The target is a TIGR03792 family protein from Cyanobacteriota: MVIEWLKIKVAPEMREQYIQKDAEIWTAFLSEYPGFLGKEVWINPDNSTEVILVIRWANREAWKSVPSDRLAAIEQQFAQQLAGSYPIIEAGEYQVRKFPQS

The starting binder is a nanobody, numbered sequentially along its chain: QVQLVETGGGLVQPGGSLRLSCTASGFTFSDRNMRWVRQAPGKGLEWLSGIYADGGYATYADSVKGRFTISRDNAKNTLYLQMNSLQPDDTAVYFCAAAKFDTRYVPNLSDEALYWGQGTQVTVSS

Structure prediction before any mutation:
Amino acid sequence: MVIEWLKIKVAPEMREQYIQKDAEIWTAFLSEYPGFLGKEVWINPDNSTEVILVIRWANREAWKSVPSDRLAAIEQQFAQQLAGSYPIIEAGEYQVRKFPQS
Amino acid sequence: QVQLVETGGGLVQPGGSLRLSCTASGFTFSDRNMRWVRQAPGKGLEWLSGIYADGGYATYADSVKGRFTISRDNAKNTLYLQMNSLQPDDTAVYFCAAAKFDTRYVPNLSDEALYWGQGTQVTVSS
């Protein structure tokens, strides 16, 4: 399992709209891919200008297999439905070494 | 050690064509979105074009759209820029650059670069 971790900059007044449109457009699109295992969205209660996206992939091949023309089309759709700029300010790739035990 | 090496620059007459190459080593080329940027004499950096890691999507600045074509060959770790209909204001040092972030989530072909080449001079004059 591979984690794609992203920190996104948002205007504070747009943060909740960003999270909602992200779910409606990006998460819905990624859910069609069998290697997509799920996504969490984290907020820092002391910093309203940041959103963390934690995206779980079955493996690195699954993560890299989403065609870039489809990624570009989804980003264009997202940008048309949500005004403002939402740059990635930090990113990481992590491998799950141990899973939670019950 | 990371290296990006541009070749193919030179002197060309107005209306002419050049093909730039950028050979990469020291990182996984096929994982990185790539771009071409130029710097004209006495000017700042101008982003020209970017291409996704898999080569499936590319974008262009309005100033070069229709004249320049970006492409990549991941088997050869090489990025290309085909430049047609060159004009004197295309005179610049041309750099290839590798994106700072490796992500499939947001296509950011004009964002911050982590690795830069040394540049190749293109001069267009009559």

Every structure and effect described here is a computed prediction, not a measurement.

In the V106M+N108G+L109I variant, the predicted interaction with the target is roughly preserved. In the binder's CDR3, Met106 grazes target Trp26 and Glu75, much as valine did. Positions 108 and 109 had no stable partners; now Gly108 brushes Glu75 and Ile109 rests against it. The starting design remains the reference for comparison.

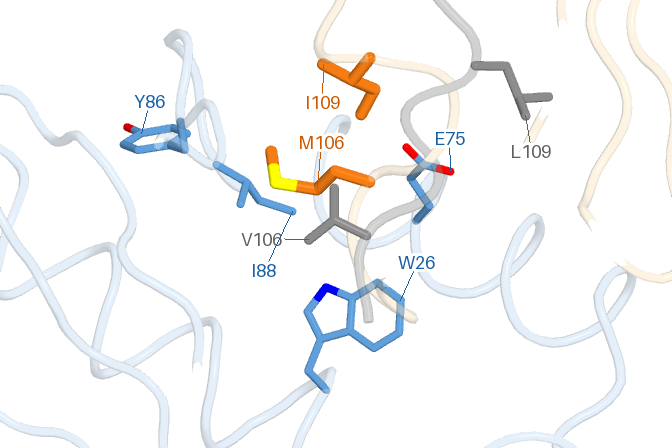
V106M and L109I near target Trp26, Glu75 and Ile88, with old side chains gray, new ones orange and target residues blue. Only one of the repeated predictions is pictured each time, with dashes for its possible hydrogen bonds; the text goes by what most predictions agree on, which may be fewer bonds.

Here's the takeaway for Y57L+R104N+P107V: predicted binding deteriorates. In the reference, binder Tyr57 lies along target Ser68, Asp69 and Ala72, Arg104 against target Trp63, Lys64 and Leu71, and Pro107 against target Trp26. The variant cannot be placed reliably. Shortening the side chains at 57 and 104 may cost packing, but no mutation is isolated.

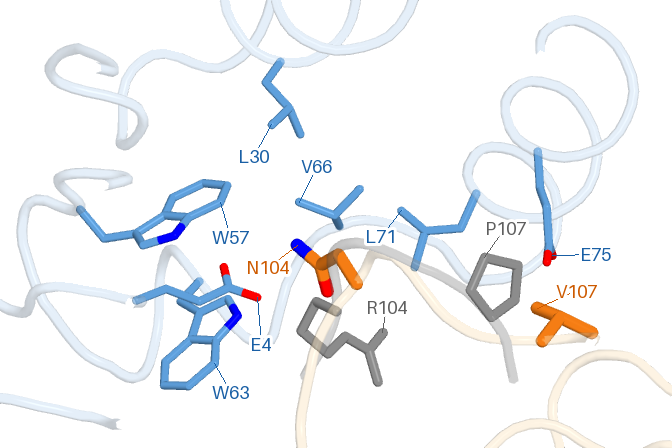
R104N and P107V among target Glu4, Trp63, Leu71 and Glu75.

Binding-wise, the D31T+D54N+G56R variant is predicted to be impaired. Binder Asp31 in CDR1 had a salt bridge to target Arg60, while Asp54 and the Gly56 backbone hydrogen-bonded to target Ser68. The new arrangement is uncertain; lost charges or crowding where glycine sat in CDR2 could be responsible.

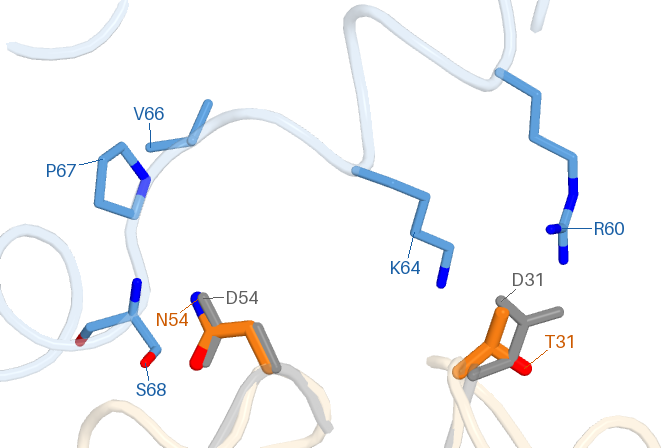
D54N and D31T, overlaid on the reference pose, near target Arg60, Lys64 and Ser68.

Relative to the reference, P107Y makes the nanobody a better predicted binder. Proline's packing against target Trp26 disappears, and the tyrosine only skims target Glu75, so the contacts do not explain the gain. Removing proline may let the CDR3 backbone relax. This variant becomes the reference.

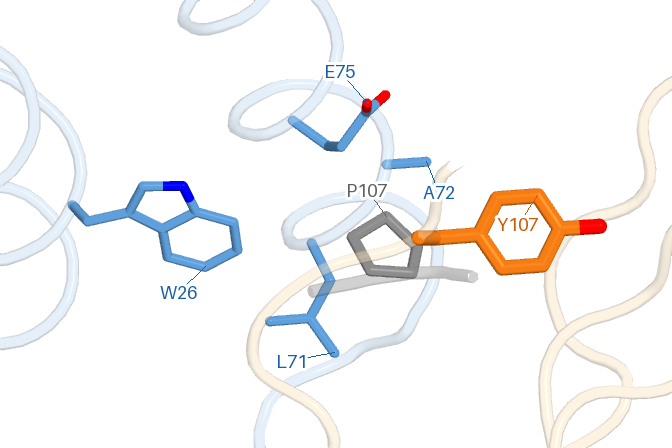
P107Y beside target Trp26, Leu71, Ala72 and Glu75.

In the A113S variant, the modelled interaction is weakened. This CDR3 alanine had no lasting contact, whereas the serine hydrogen-bonds to the backbone of target Ile88, and binder Glu112 gains a salt bridge to target Lys9. However, binder Tyr57 loses its backbone hydrogen bond to target Ser68. Gains in one loop may come at another's expense.

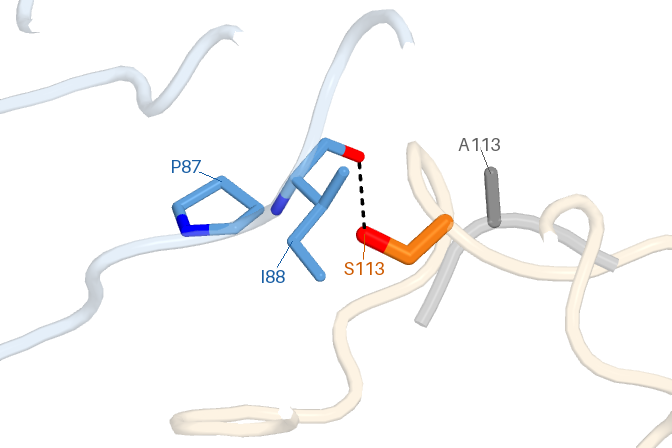
A113S beside target Pro87 and Ile88.

The takeaway for Y52N+D54L+F101Y is that predicted binding deteriorates sharply. Binder Tyr52 rested on target Ser68, Leu71 and Ala72, binder Asp54 hydrogen-bonded to Ser68, and binder Phe101 covered the target strand from Ile88 to Ala91. No dependable pose emerges. Lost CDR2 contacts or a poorly accommodated hydroxyl at 101 could contribute.

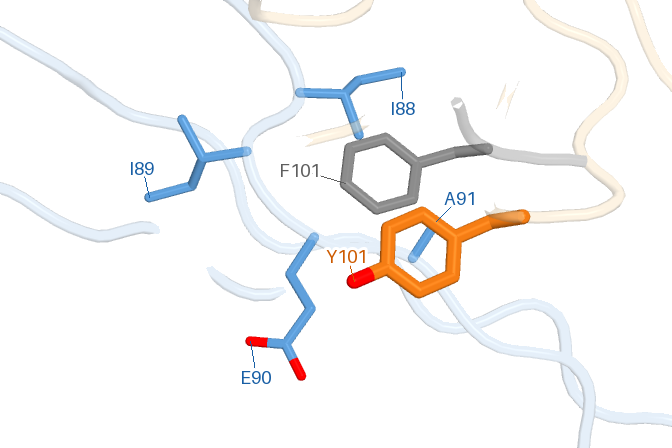
F101Y beside target Ile88, Ile89, Glu90 and Ala91.

Binding-wise, the Y52N+F101V+Y105L variant is predicted to be severely impaired. Besides the rings at 52 and 101, it removes binder Tyr105, which nestled among target Leu6, Trp26, Leu30, Leu53 and Ile55 and hydrogen-bonded to target Asp22 and Lys39. Its placement is unresolved, but smaller side chains plausibly leave these largely hydrophobic surfaces poorly covered.

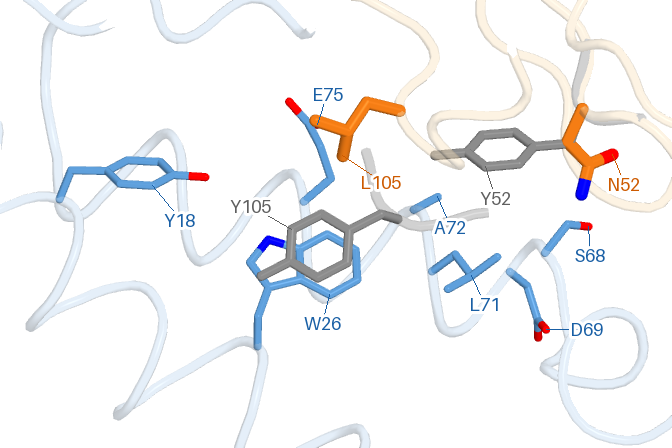
Y105L and Y52N, overlaid on the reference pose, near target Trp26, Ser68, Leu71 and Ala72.

Relative to the reference, V106M+N108Q+A113S yields a better predicted binder. Three binder positions with little or no contact now engage. The Met106 and Gln108 backbones hydrogen-bond to target Glu75, Gln108 also bonds to the backbone of target Tyr86 and lies against target Ile88, and Ser113 bonds to the Ile88 backbone.

The pose shifts: binder Tyr105 now meets target Glu75 and Ile88, and target Glu4 trades a hydrogen bond with binder Thr103 for a salt bridge with binder Arg104. Since A113S alone was unfavorable, it probably either depends on its companions or is outweighed by them. All three pass into the new reference.

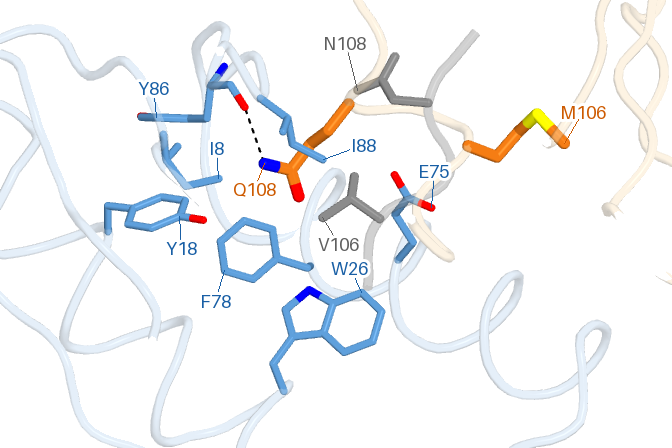
N108Q and V106M near target Trp26, Glu75, Tyr86 and Ile88.

In the D31Q+A58S+L109I variant, the predicted interaction is strengthened. Binder position 31 gives up its salt bridge and only grazes target Arg60, position 58 in CDR2 still has no stable partner, and Ile109 begins to brush target Ile88. Elsewhere, binder Ser113 loses its Ile88 bond, and binder Arg104 leaves target Glu4 to lie against target Lys64 and bond to its backbone, despite their like charges. The benefit may be indirect and cannot be assigned to one mutation. This variant becomes the reference.

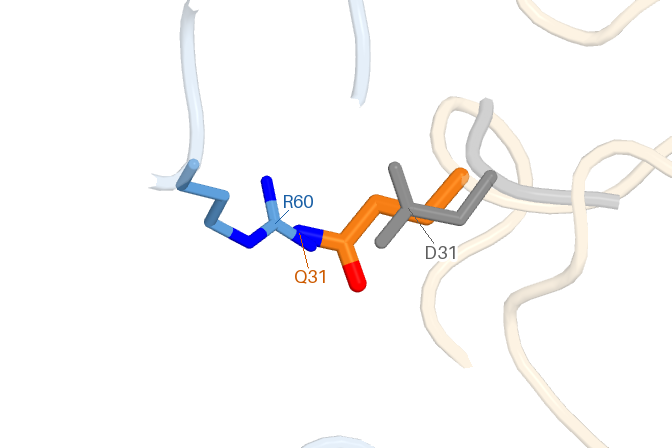
D31Q beside target Arg60.

Here's the takeaway for Y57P: modelled binding deteriorates greatly. Tyrosine lay along the target helix at Ser68, Asp69 and Ala72; proline keeps none of these contacts. Binder Arg104 also loses hydrogen bonds to target Ser68 and the Trp63 backbone. Losing the broad aromatic face probably matters, and proline may also distort CDR2.

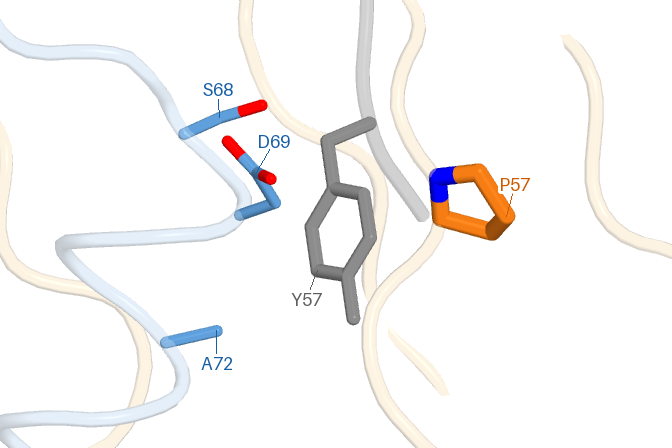
Y57P near target Ser68, Asp69 and Ala72.

For F101R+M106I+Y107W, expected binding is heavily impaired. In the reference, binder Phe101 covers target Ile88, Glu90 and Ala91, and the Met106 and Tyr107 backbones bond to target Glu75. Tyr107 by now also lies along target Ala72, Glu75 and Gln76, hydrogen-bonding to the last. The variant has no trustworthy pose; a charge at 101, branching at 106 or extra bulk at 107 could each interfere.

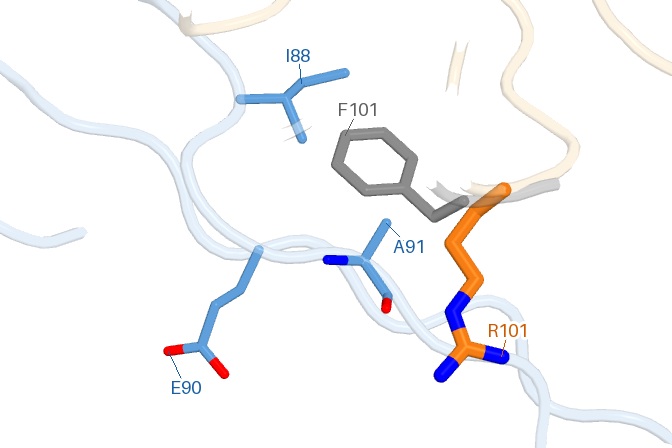
F101R beside target Ile88, Glu90 and Ala91.

Relative to the reference, F101M+Y105L+Y107H makes a far poorer predicted binder. It replaces the CDR3 rings that cover the target strand (101), the target helix (107), and target Leu6, Trp26, Glu75 and Ile88 (105). The new contacts are uncertain, but hydrophobicity without the original ring shapes may be insufficient.

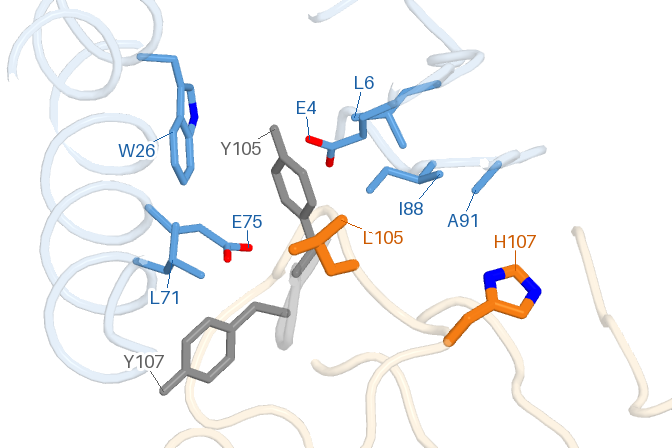
Y105L and Y107H among target Leu6, Trp26, Glu75 and Ile88.

In the Y52K+D102E+Y107L variant, the computed interaction is greatly weakened. Binder Tyr52 and Tyr107 both leaned on the target helix around Ala72, while binder Asp102 formed salt bridges with target Arg60 and Lys64. No reliable arrangement is found. Glutamate keeps the charge but may overreach, and the two lost rings could equally explain the decline.

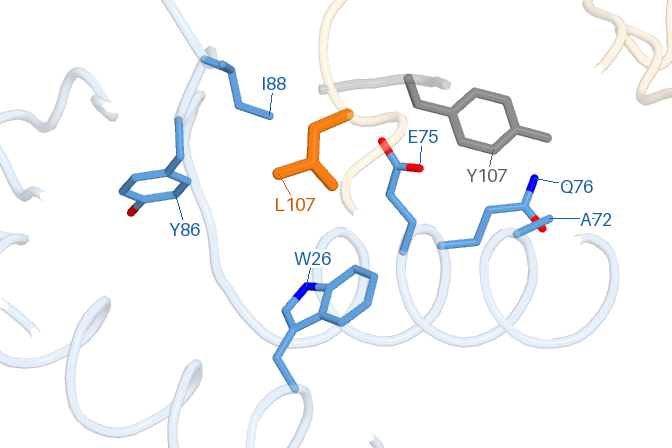
Y107L, overlaid on the reference pose, near target Ala72, Glu75 and Gln76.

The takeaway for M106V is that predicted binding deteriorates steeply. Restoring the original valine reduces a backbone hydrogen bond with target Glu75 to a glancing touch. Binder Tyr52 gains packing against target Leu71, but binder Arg104 loses its bond to target Ser68, and binder Ser110 loses one to the target Ile88 backbone. Valine branches next to the backbone and may disfavor the loop shape that methionine allows.

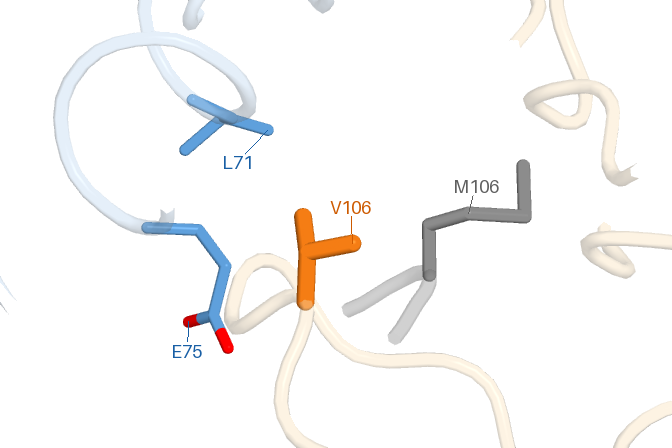
M106V near target Leu71 and Glu75.

Binding-wise, the Q108L variant is predicted to be strongly impaired. Leucine keeps the binder's backbone hydrogen bonds to target Glu75 and Ile88 but loses the packing against target Tyr86 and the bond to its backbone. Binder Ser110 and Arg104 also lose bonds to target Ile88 and Ser68, respectively, although binder Ser113 and Asp54 gain bonds there. Glutamine's polar amide probably helps hold the loop against the target's exposed backbone.

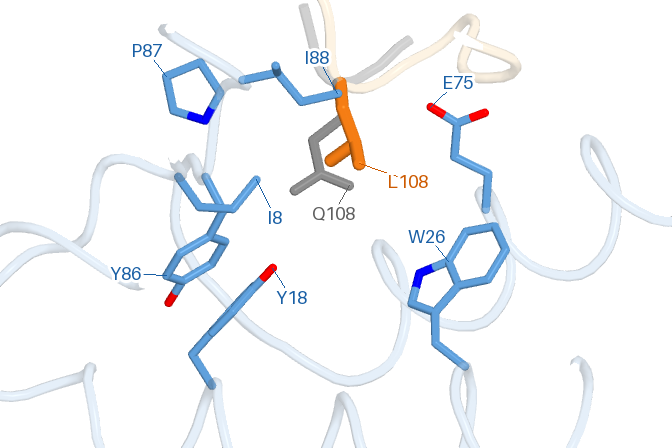
Q108L among target Glu75, Tyr86, Pro87 and Ile88.

Relative to the reference, T59W gives a much poorer modelled binder. This CDR2 threonine only skimmed target Ala72, and tryptophan finds no lasting partner. Binder Asp54 and Tyr57 gain bonds to target Ser68 as binder Arg104 loses its own, and binder Ser113 replaces Ser110 at target Ile88. The bulky ring may disturb neighboring loops indirectly.

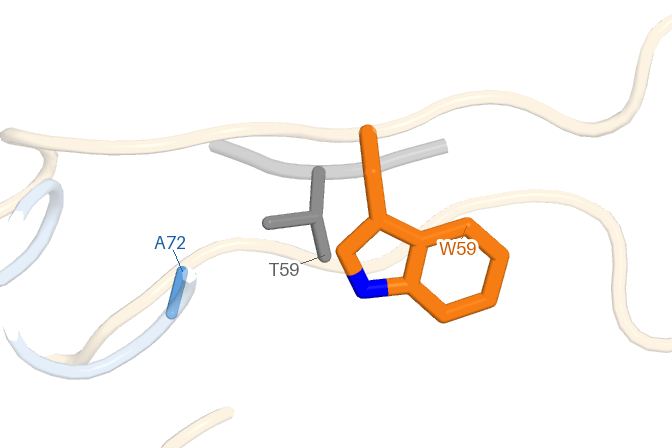
T59W near target Ala72.

In the R104Y+Y105H+S110V variant, the predicted interaction is drastically weakened. Binder Arg104 hydrogen-bonded to target Ser68 and the backbones of target Trp63, Lys64 and Val66. Binder Tyr105 covered the patch around target Trp26, and binder Ser110 bonded to the target Ile88 backbone. The variant's placement is unclear. Tyrosine probably cannot reproduce arginine's network, histidine offers less hydrophobic surface, and valine lacks serine's hydroxyl.

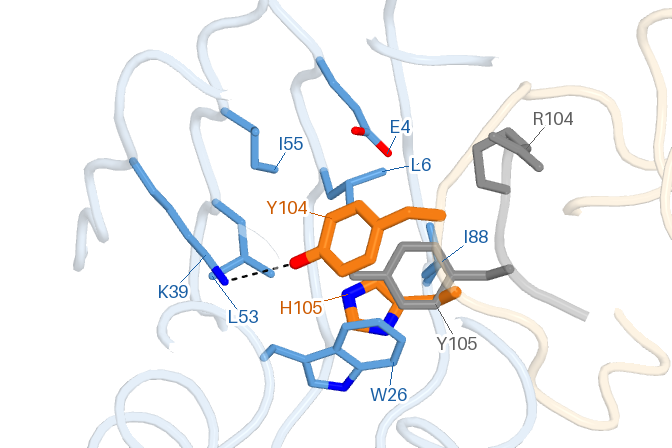
R104Y and Y105H among target Glu4, Leu6, Trp26 and Ile88.

The best design overall carries D31Q+A58S+V106M+P107Y+N108Q+L109I+A113S. Its interface is modelled with confidence, and it is predicted to bind far better than the starting nanobody.

Its sequence is: QVQLVETGGGLVQPGGSLRLSCTASGFTFSQRNMRWVRQAPGKGLEWLSGIYADGGYSTYADSVKGRFTISRDNAKNTLYLQMNSLQPDDTAVYFCAAAKFDTRYMYQISDESLYWGQGTQVTVSS

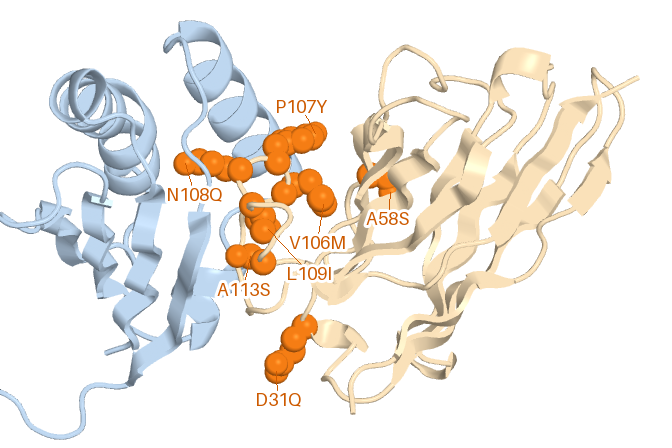
The final complex, with the target pale blue, the binder pale orange and side chains that differ from the start as orange spheres.

Against this target, the predictions favor a CDR3 that hydrogen-bonds to both target Glu75 and the backbone from target Tyr86 to Ile89. Single mutations support binder methionine over valine at 106, tyrosine over proline at 107 and glutamine over leucine at 108. Serines at 110 and 113 add bonds to that backbone, though Ser113 was unfavorable when introduced alone. In CDR2, tyrosine is favored over proline at 57, against the target helix.

The models also favor aromatic rings at binder positions 52, 101 and 105, aspartate at 102 facing target Arg60 and Lys64, and arginine at 104 reaching the target backbone, although these positions were changed only in combinations. They disfavor bulk at 59, shrinking several interface rings together, and changes that gain a local contact while disrupting the surrounding hydrogen bonds.